Engineer: The target is a bacterial HTH arsR-type domain-containing protein: MRLLADPTRIKILWALLQCETSVACLAGVVGAAPAAVSQHLGKLRLAGLVESRRVGSYIYYTAESPRVRALLAEALNQSQFIQQVAGRQS

The starting binder is a nanobody of 121 residues: QVQLQESGGGLVQPGGSLRLSCAASGFTLSIANMSWVRQAPGEGREWVSVIAGFSGDTYYVDSVKGRFTIARDNVKNTLYLLMDSLKSDDTAVYYCAKTFRPFELSENDYWGQGTQVTVSS

This is the structural model for those sequences.
Amino acid sequence: MRLLADPTRIKILWALLQCETSVACLAGVVGAAPAAVSQHLGKLRLAGLVESRRVGSYIYYTAESPRVRALLAEALNQSQFIQQVAGRQS
Amino acid sequence: QVQLQESGGGLVQPGGSLRLSCAASGFTLSIANMSWVRQAPGEGREWVSVIAGFSGDTYYVDSVKGRFTIARDNVKNTLYLLMDSLKSDDTAVYYCAKTFRPFELSENDYWGQGTQVTVSS
């Protein structure tokens, strides 16, 4: 199961590394419905990559920073390696 | 390197107005949660206003609602606090802060040096 195969989850994790934020804000950042963002966050939370905190009537999310940074770095290495092996030069 | 520099404080009479500025460098202000925080003599630090990263939603402590306005200029990378109808209770050192979590203050946040606001009759 590849949690970072979905570009939307990559955007969510990147935003959460910048600051703690809400589902509504993330929906705007990734260009998706709040319900879709909530489903992504649910999967990321089960994977231990994000945590939630209630503030009044809102729920805010933060990334588990060391693990998330490691996953994003690994995904970028794999992407660069695949692109290099594909050998496309114009 | 994150750097924050406040300015615009001073001495004003009750009912007066001030505009505080905070020049930010080393990061993009529009994707950070930014706060104004104040500390009155002998008191702890109190968050005053927050502008959320990305959305730009604004929040205020109840004692300043309707009197203070937080704003940001993303081109100048500068945060503002417009302070109207000032009261003696507003006397404090005002700090600009890059606060990761809204409404919570952490020693791990980034802080400016502060600017003094004094409201005296």

Where do they meet?

Analyst: Every structure and outcome here is a computed view of the interface, and none is a measurement. Numbering is sequential along each chain, with no antibody scheme. In CDR1, binder I31 and N33 meet target Q18 to E20, where a helix runs into a loop. In CDR2, F54 and S55 lie against a mostly helical patch. CDR3 residues 100 to 104 follow the same target loop and reach the target's strand residues R53, V55 and Y60.

Engineer: Does the N33→F variant retain less affinity than the starting design?

Analyst: Yes, it is predicted to retain less. N33 rests against target C19 and hydrogen-bonds to the backbone of target E20. Phenylalanine is bulkier and its side chain cannot make that bond, which may be why no reliable pose emerges. The start remains our working design.

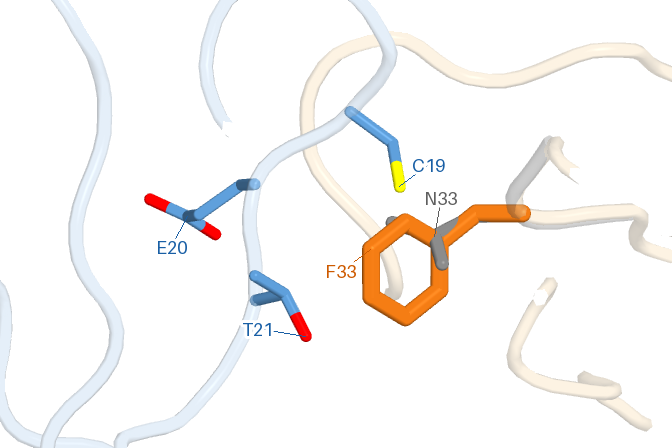
N33→F laid onto the earlier pose, with the old side chain gray, the new one orange, and target C19, E20 and T21 blue. Each close-up shows one of several predicted models, with close polar atoms joined by dashes; some don't hold up in repeat predictions, and the text doesn't count them.

Engineer: Is E104→L, in CDR3, a stronger binder?

Analyst: No, it is modelled as about equivalent. Leucine still touches target R53 but gives up glutamate's salt bridge to it, and binder R101 stops packing there. The salt bridge seems dispensable, but with no gain, E104 stays.

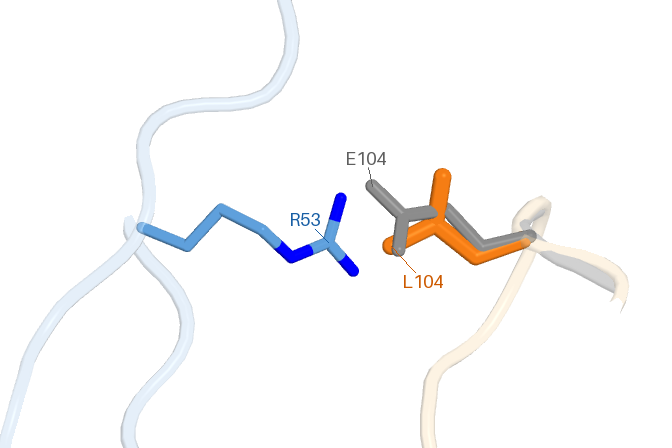
E104→L beside target R53.

Engineer: What would you expect from F54→V in CDR2?

Analyst: Expect weaker binding, likely. F54 spreads across target W14, A15, Q18, C19, C25 and V29, whereas the variant cannot be placed with confidence. Valine is hydrophobic too, but probably too short to cover that patch.

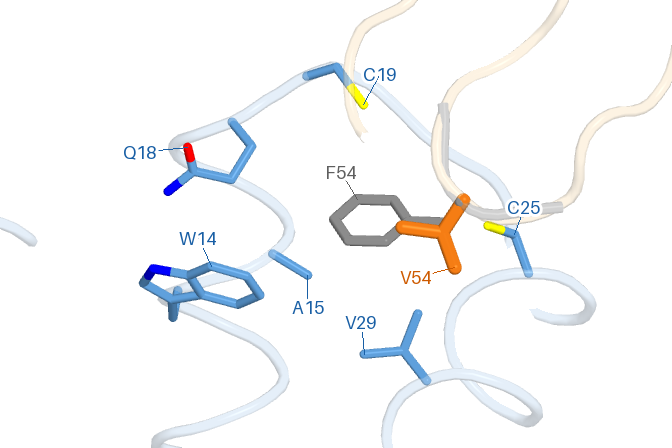
F54→V laid onto the earlier pose, among target W14, A15, Q18, C19, C25 and V29.

Engineer: Does P102→I, in CDR3, cost affinity?

Analyst: No, predicted affinity rises, and this becomes the working design. Both residues lean on target Y60, but the backbone hydrogen bond shifts from target R53 to E20. Isoleucine has the backbone NH that proline lacks, which plausibly helps it pair with the target loop. The gain comes despite binder R101 losing its salt bridge to target E20.

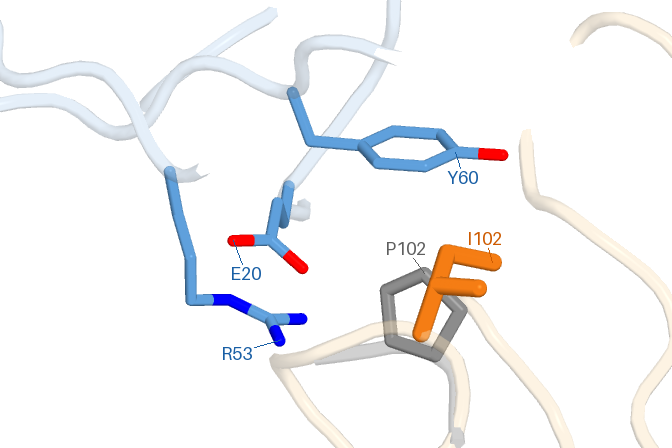
P102→I with target E20, R53 and Y60.

Engineer: Is G53→P a stronger binder than that?

Analyst: No, it is predicted to be far weaker. This CDR2 glycine only grazes target C19 and C25, yet proline leaves no dependable pose. The loop may need glycine's small size or its backbone freedom, perhaps to position neighbouring F54.

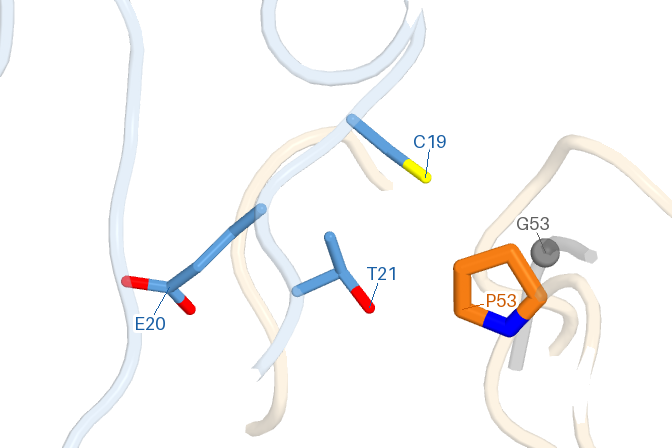
G53→P near target C19, E20 and T21.

Engineer: What should I expect from I102→L?

Analyst: Expect roughly unchanged binding. Leucine keeps the contact with target Y60 and the backbone bond to target E20, and adds one to target R53. Either branched hydrophobic shape appears to serve, and the working design keeps isoleucine.

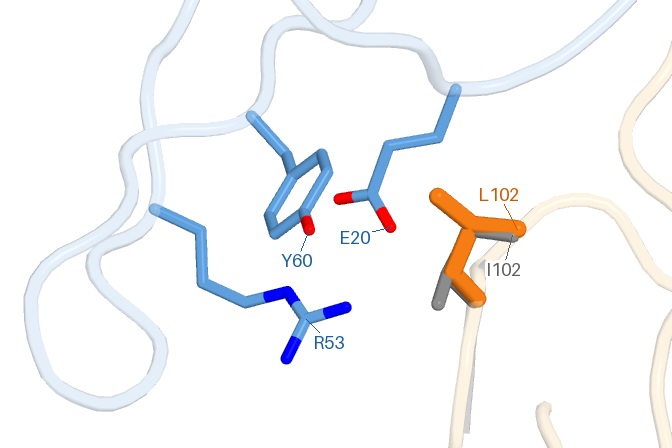
I102→L with target E20, R53 and Y60.

Engineer: Does K98→L, at the base of CDR3, retain less affinity?

Analyst: Yes, much less in the prediction. K98 has no consistent contact with the target, so the contacts don't explain why the variant lacks a convincing pose. The lysine might support the shape of CDR3 from within the nanobody.

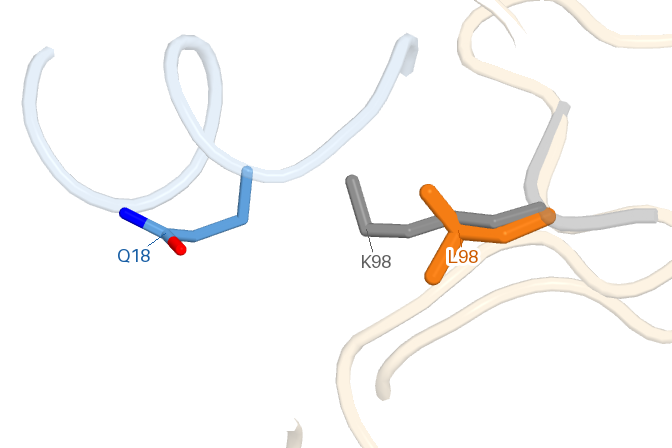
K98→L with target Q18.

Engineer: With I102 in place, does E104→L make a stronger binder?

Analyst: Yes, it is computed to be stronger, and it is carried forward. Leucine again keeps the packing on target R53 without the salt bridge, and binder R101 again stops packing there. This time R101 also regains its salt bridge to target E20. The starting design already had that bridge, which may be why the same substitution was neutral there.

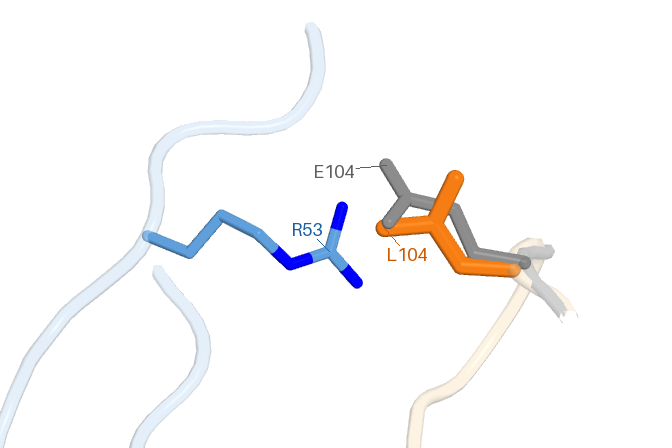
E104→L in the I102 design, beside target R53.

Engineer: What would F100→I do in CDR3?

Analyst: Expect much weaker binding. The ring lies against target Q18, C19 and T62, and isoleucine loses all of that, keeping only the backbone-to-backbone bond with target E20. A new salt bridge from binder R101 to target E51 does not compensate. The ring's reach and flat face seem to matter.

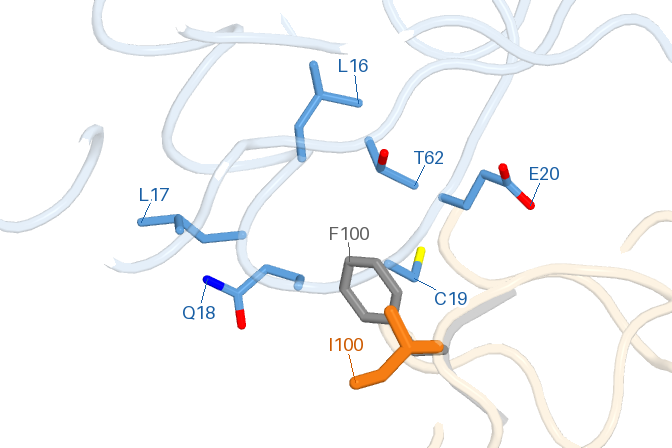
F100→I near target L16 to E20 and T62.

Engineer: Does L104→G give up affinity?

Analyst: Yes, the predicted loss is large. Glycine has no side chain to lay against target R53. Binder I102 also loses a backbone bond it now makes to that arginine, and binder S55 leaves target C25, although binder F100 gains contact with target E20. A side chain here probably helps seat CDR3.

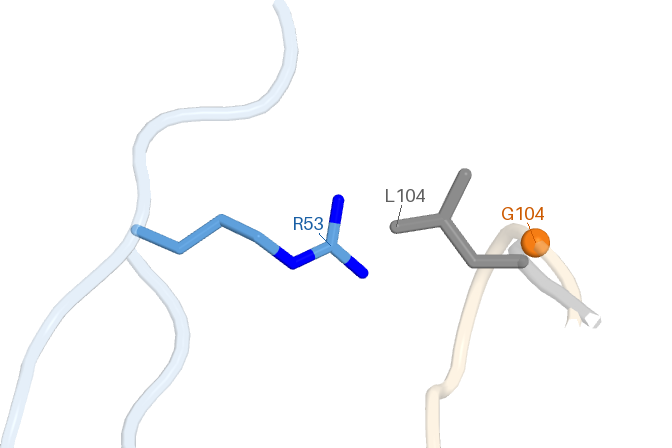
L104→G beside target R53.

Engineer: Is S55→Y, in CDR2, stronger than the working design?

Analyst: No, it is modelled as far weaker. Tyrosine keeps serine's contact with target C25 and adds target A24, while binder Y59 and I102 pick up target Y60 and V55, respectively. However, binder I31 loses target W14 and Q18, and binder F54 also loses W14. The large ring may shift the nanobody away from more valuable contacts.

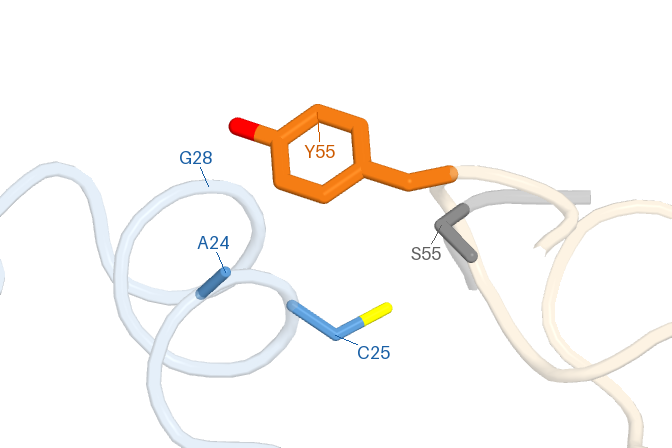
S55→Y near target A24, C25 and G28.

Engineer: What would you expect with I102→D?

Analyst: Expect far weaker binding. Isoleucine sits against target Y60, with backbone bonds to target E20 and R53, while aspartate yields no trustworthy pose. It probably suffers both from losing hydrophobic surface and from bringing a negative charge near E20.

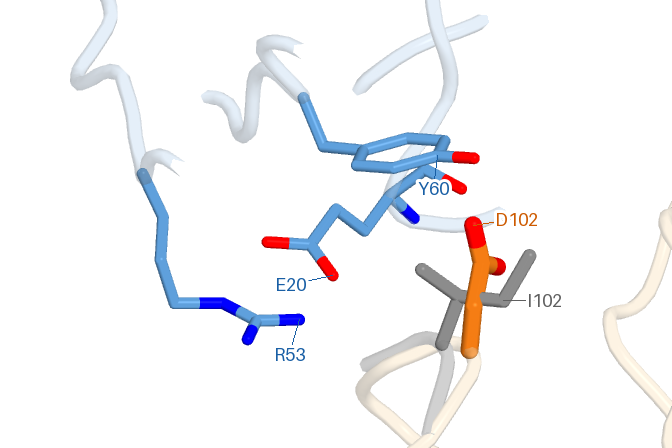
I102→D laid onto the earlier pose, with target E20, R53 and Y60.

Engineer: Does F54→M retain less affinity?

Analyst: Yes, computed affinity drops sharply. The ring's broad contact with the target patch around W14, C19 and V29 gives way to an uncertain placement. Since flexible methionine and short valine both fall short, hydrophobicity alone seems insufficient, and the patch likely prefers a flat aromatic face.

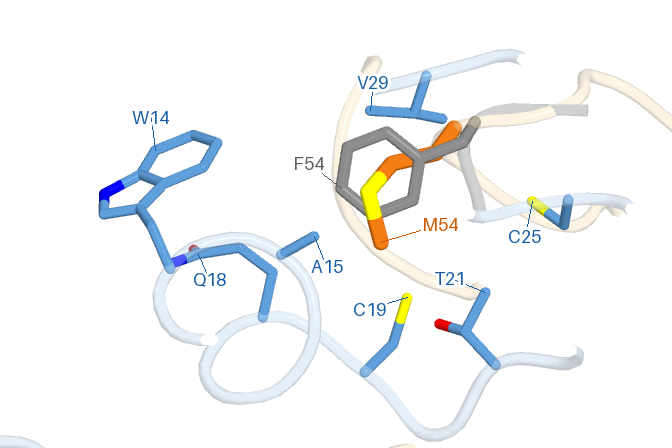
F54→M among target W14, A15, Q18, C19, C25 and V29.

Engineer: Is F103→I, in CDR3, a stronger binder?

Analyst: No, the prediction is weaker. F103 covers target V55 and Y60, whereas isoleucine merely brushes V55. The ring presumably has the span to reach both strand residues, and offers Y60 an aromatic partner.

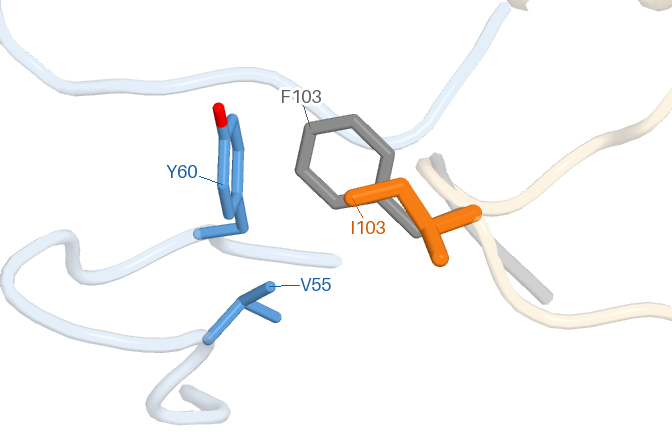
F103→I with target V55 and Y60.

Engineer: How would S55→F fare?

Analyst: Expect a large drop in binding. Serine fits against target C25, but with phenylalanine the complex has no well-defined arrangement. Rings with and without a hydroxyl both do badly here, which points to bulk as the likely problem.

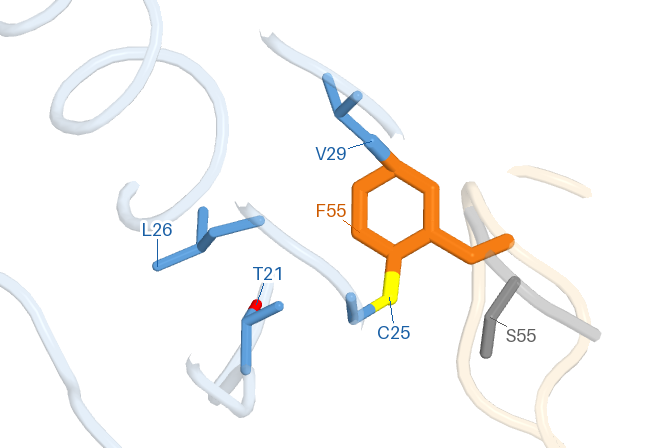
S55→F near target T21, C25, L26 and V29.

Engineer: Does F100→Y retain less affinity than the working design?

Analyst: No, it is predicted to hold more, and Y100 is kept. The ring preserves its contacts with target Q18, C19 and T62 and adds target L16 and E20, while the backbone bond to E20 remains. The new hydroxyl hydrogen-bonds to the backbone of target L16 and A63, probably anchoring a ring that already fits.

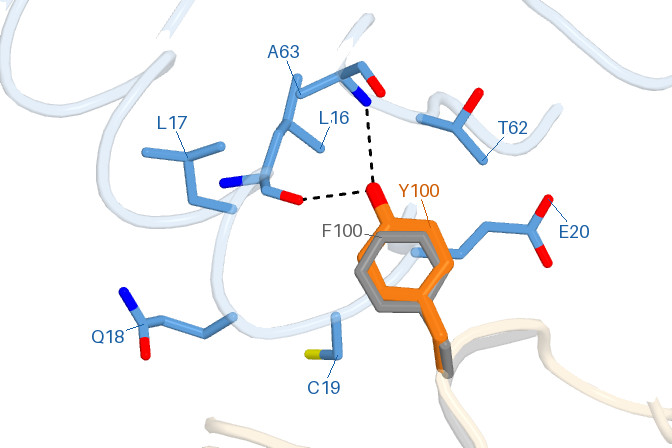
F100→Y with target L16 to E20, T62 and A63.

Engineer: Alongside Y100, is I102→D a stronger binder?

Analyst: No, again it is predicted to be far weaker. No credible pose replaces isoleucine's packing on target Y60 and backbone bonds to target E20 and R53. The tyrosine's extra bonds apparently cannot offset an acidic side chain here.

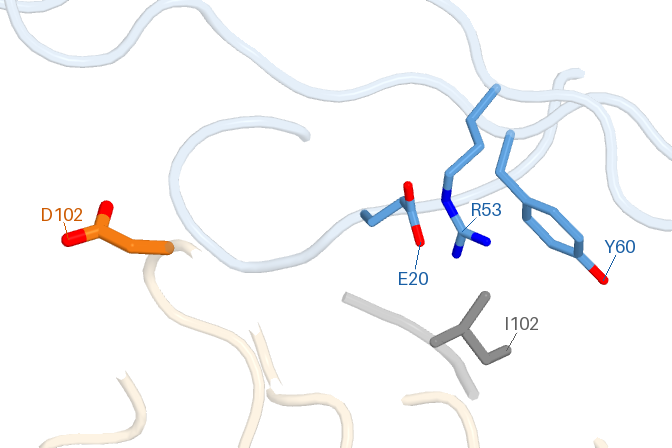
I102→D laid onto the pose of the Y100 design, with target E20, R53 and Y60.

Engineer: What would you expect from A32→L in CDR1?

Analyst: Expect much weaker binding. Alanine only skims target C19, and leucine settles against target Q18, so the contacts don't account for the loss. The extra bulk might disturb CDR1 between binder I31 and N33.

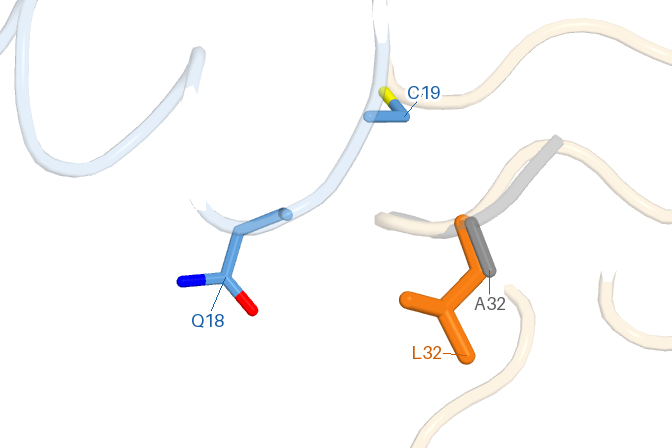
A32→L beside target Q18 and C19.

Engineer: Which design comes out best overall?

Analyst: P102→I/E104→L/F100→Y is predicted to bind far better than the start, with moderate confidence in its modelled interface. Its sequence is: QVQLQESGGGLVQPGGSLRLSCAASGFTLSIANMSWVRQAPGEGREWVSVIAGFSGDTYYVDSVKGRFTIARDNVKNTLYLLMDSLKSDDTAVYYCAKTYRIFLLSENDYWGQGTQVTVSS

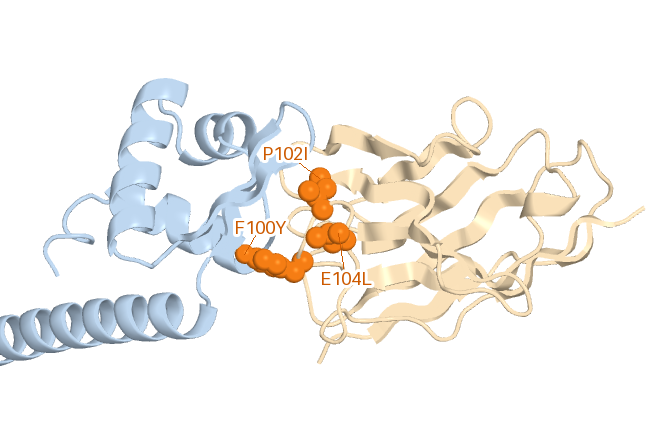
The final complex, with the target pale blue, the binder pale orange, and the side chains of P102→I/E104→L/F100→Y as orange spheres.

Engineer: So what does this target want from a binder?

Analyst: The predictions favor hydrogen bonds to the target loop at E20, flanked by hydrophobic packing. Binder N33 and the backbone at 100 and 102 supply those bonds, and binder R101 adds a salt bridge. Aromatic rings are preferred at three binder positions: F54 on the helical patch, F103 across target V55 and Y60, and Y100, whose hydroxyl reaches the target backbone. Binder position 102 suits isoleucine or leucine. Position 104 needs a side chain against target R53, with leucine ahead of glutamate once I102 is present.

In the binder, the predictions disfavor trading those rings for nonaromatic side chains, placing aspartate at 102 or glycine at 104, and adding bulk at 32, 33 or 55. They also favor keeping binder G53 and K98, where proline and leucine, respectively, are costly even though the original residues hardly touch the target.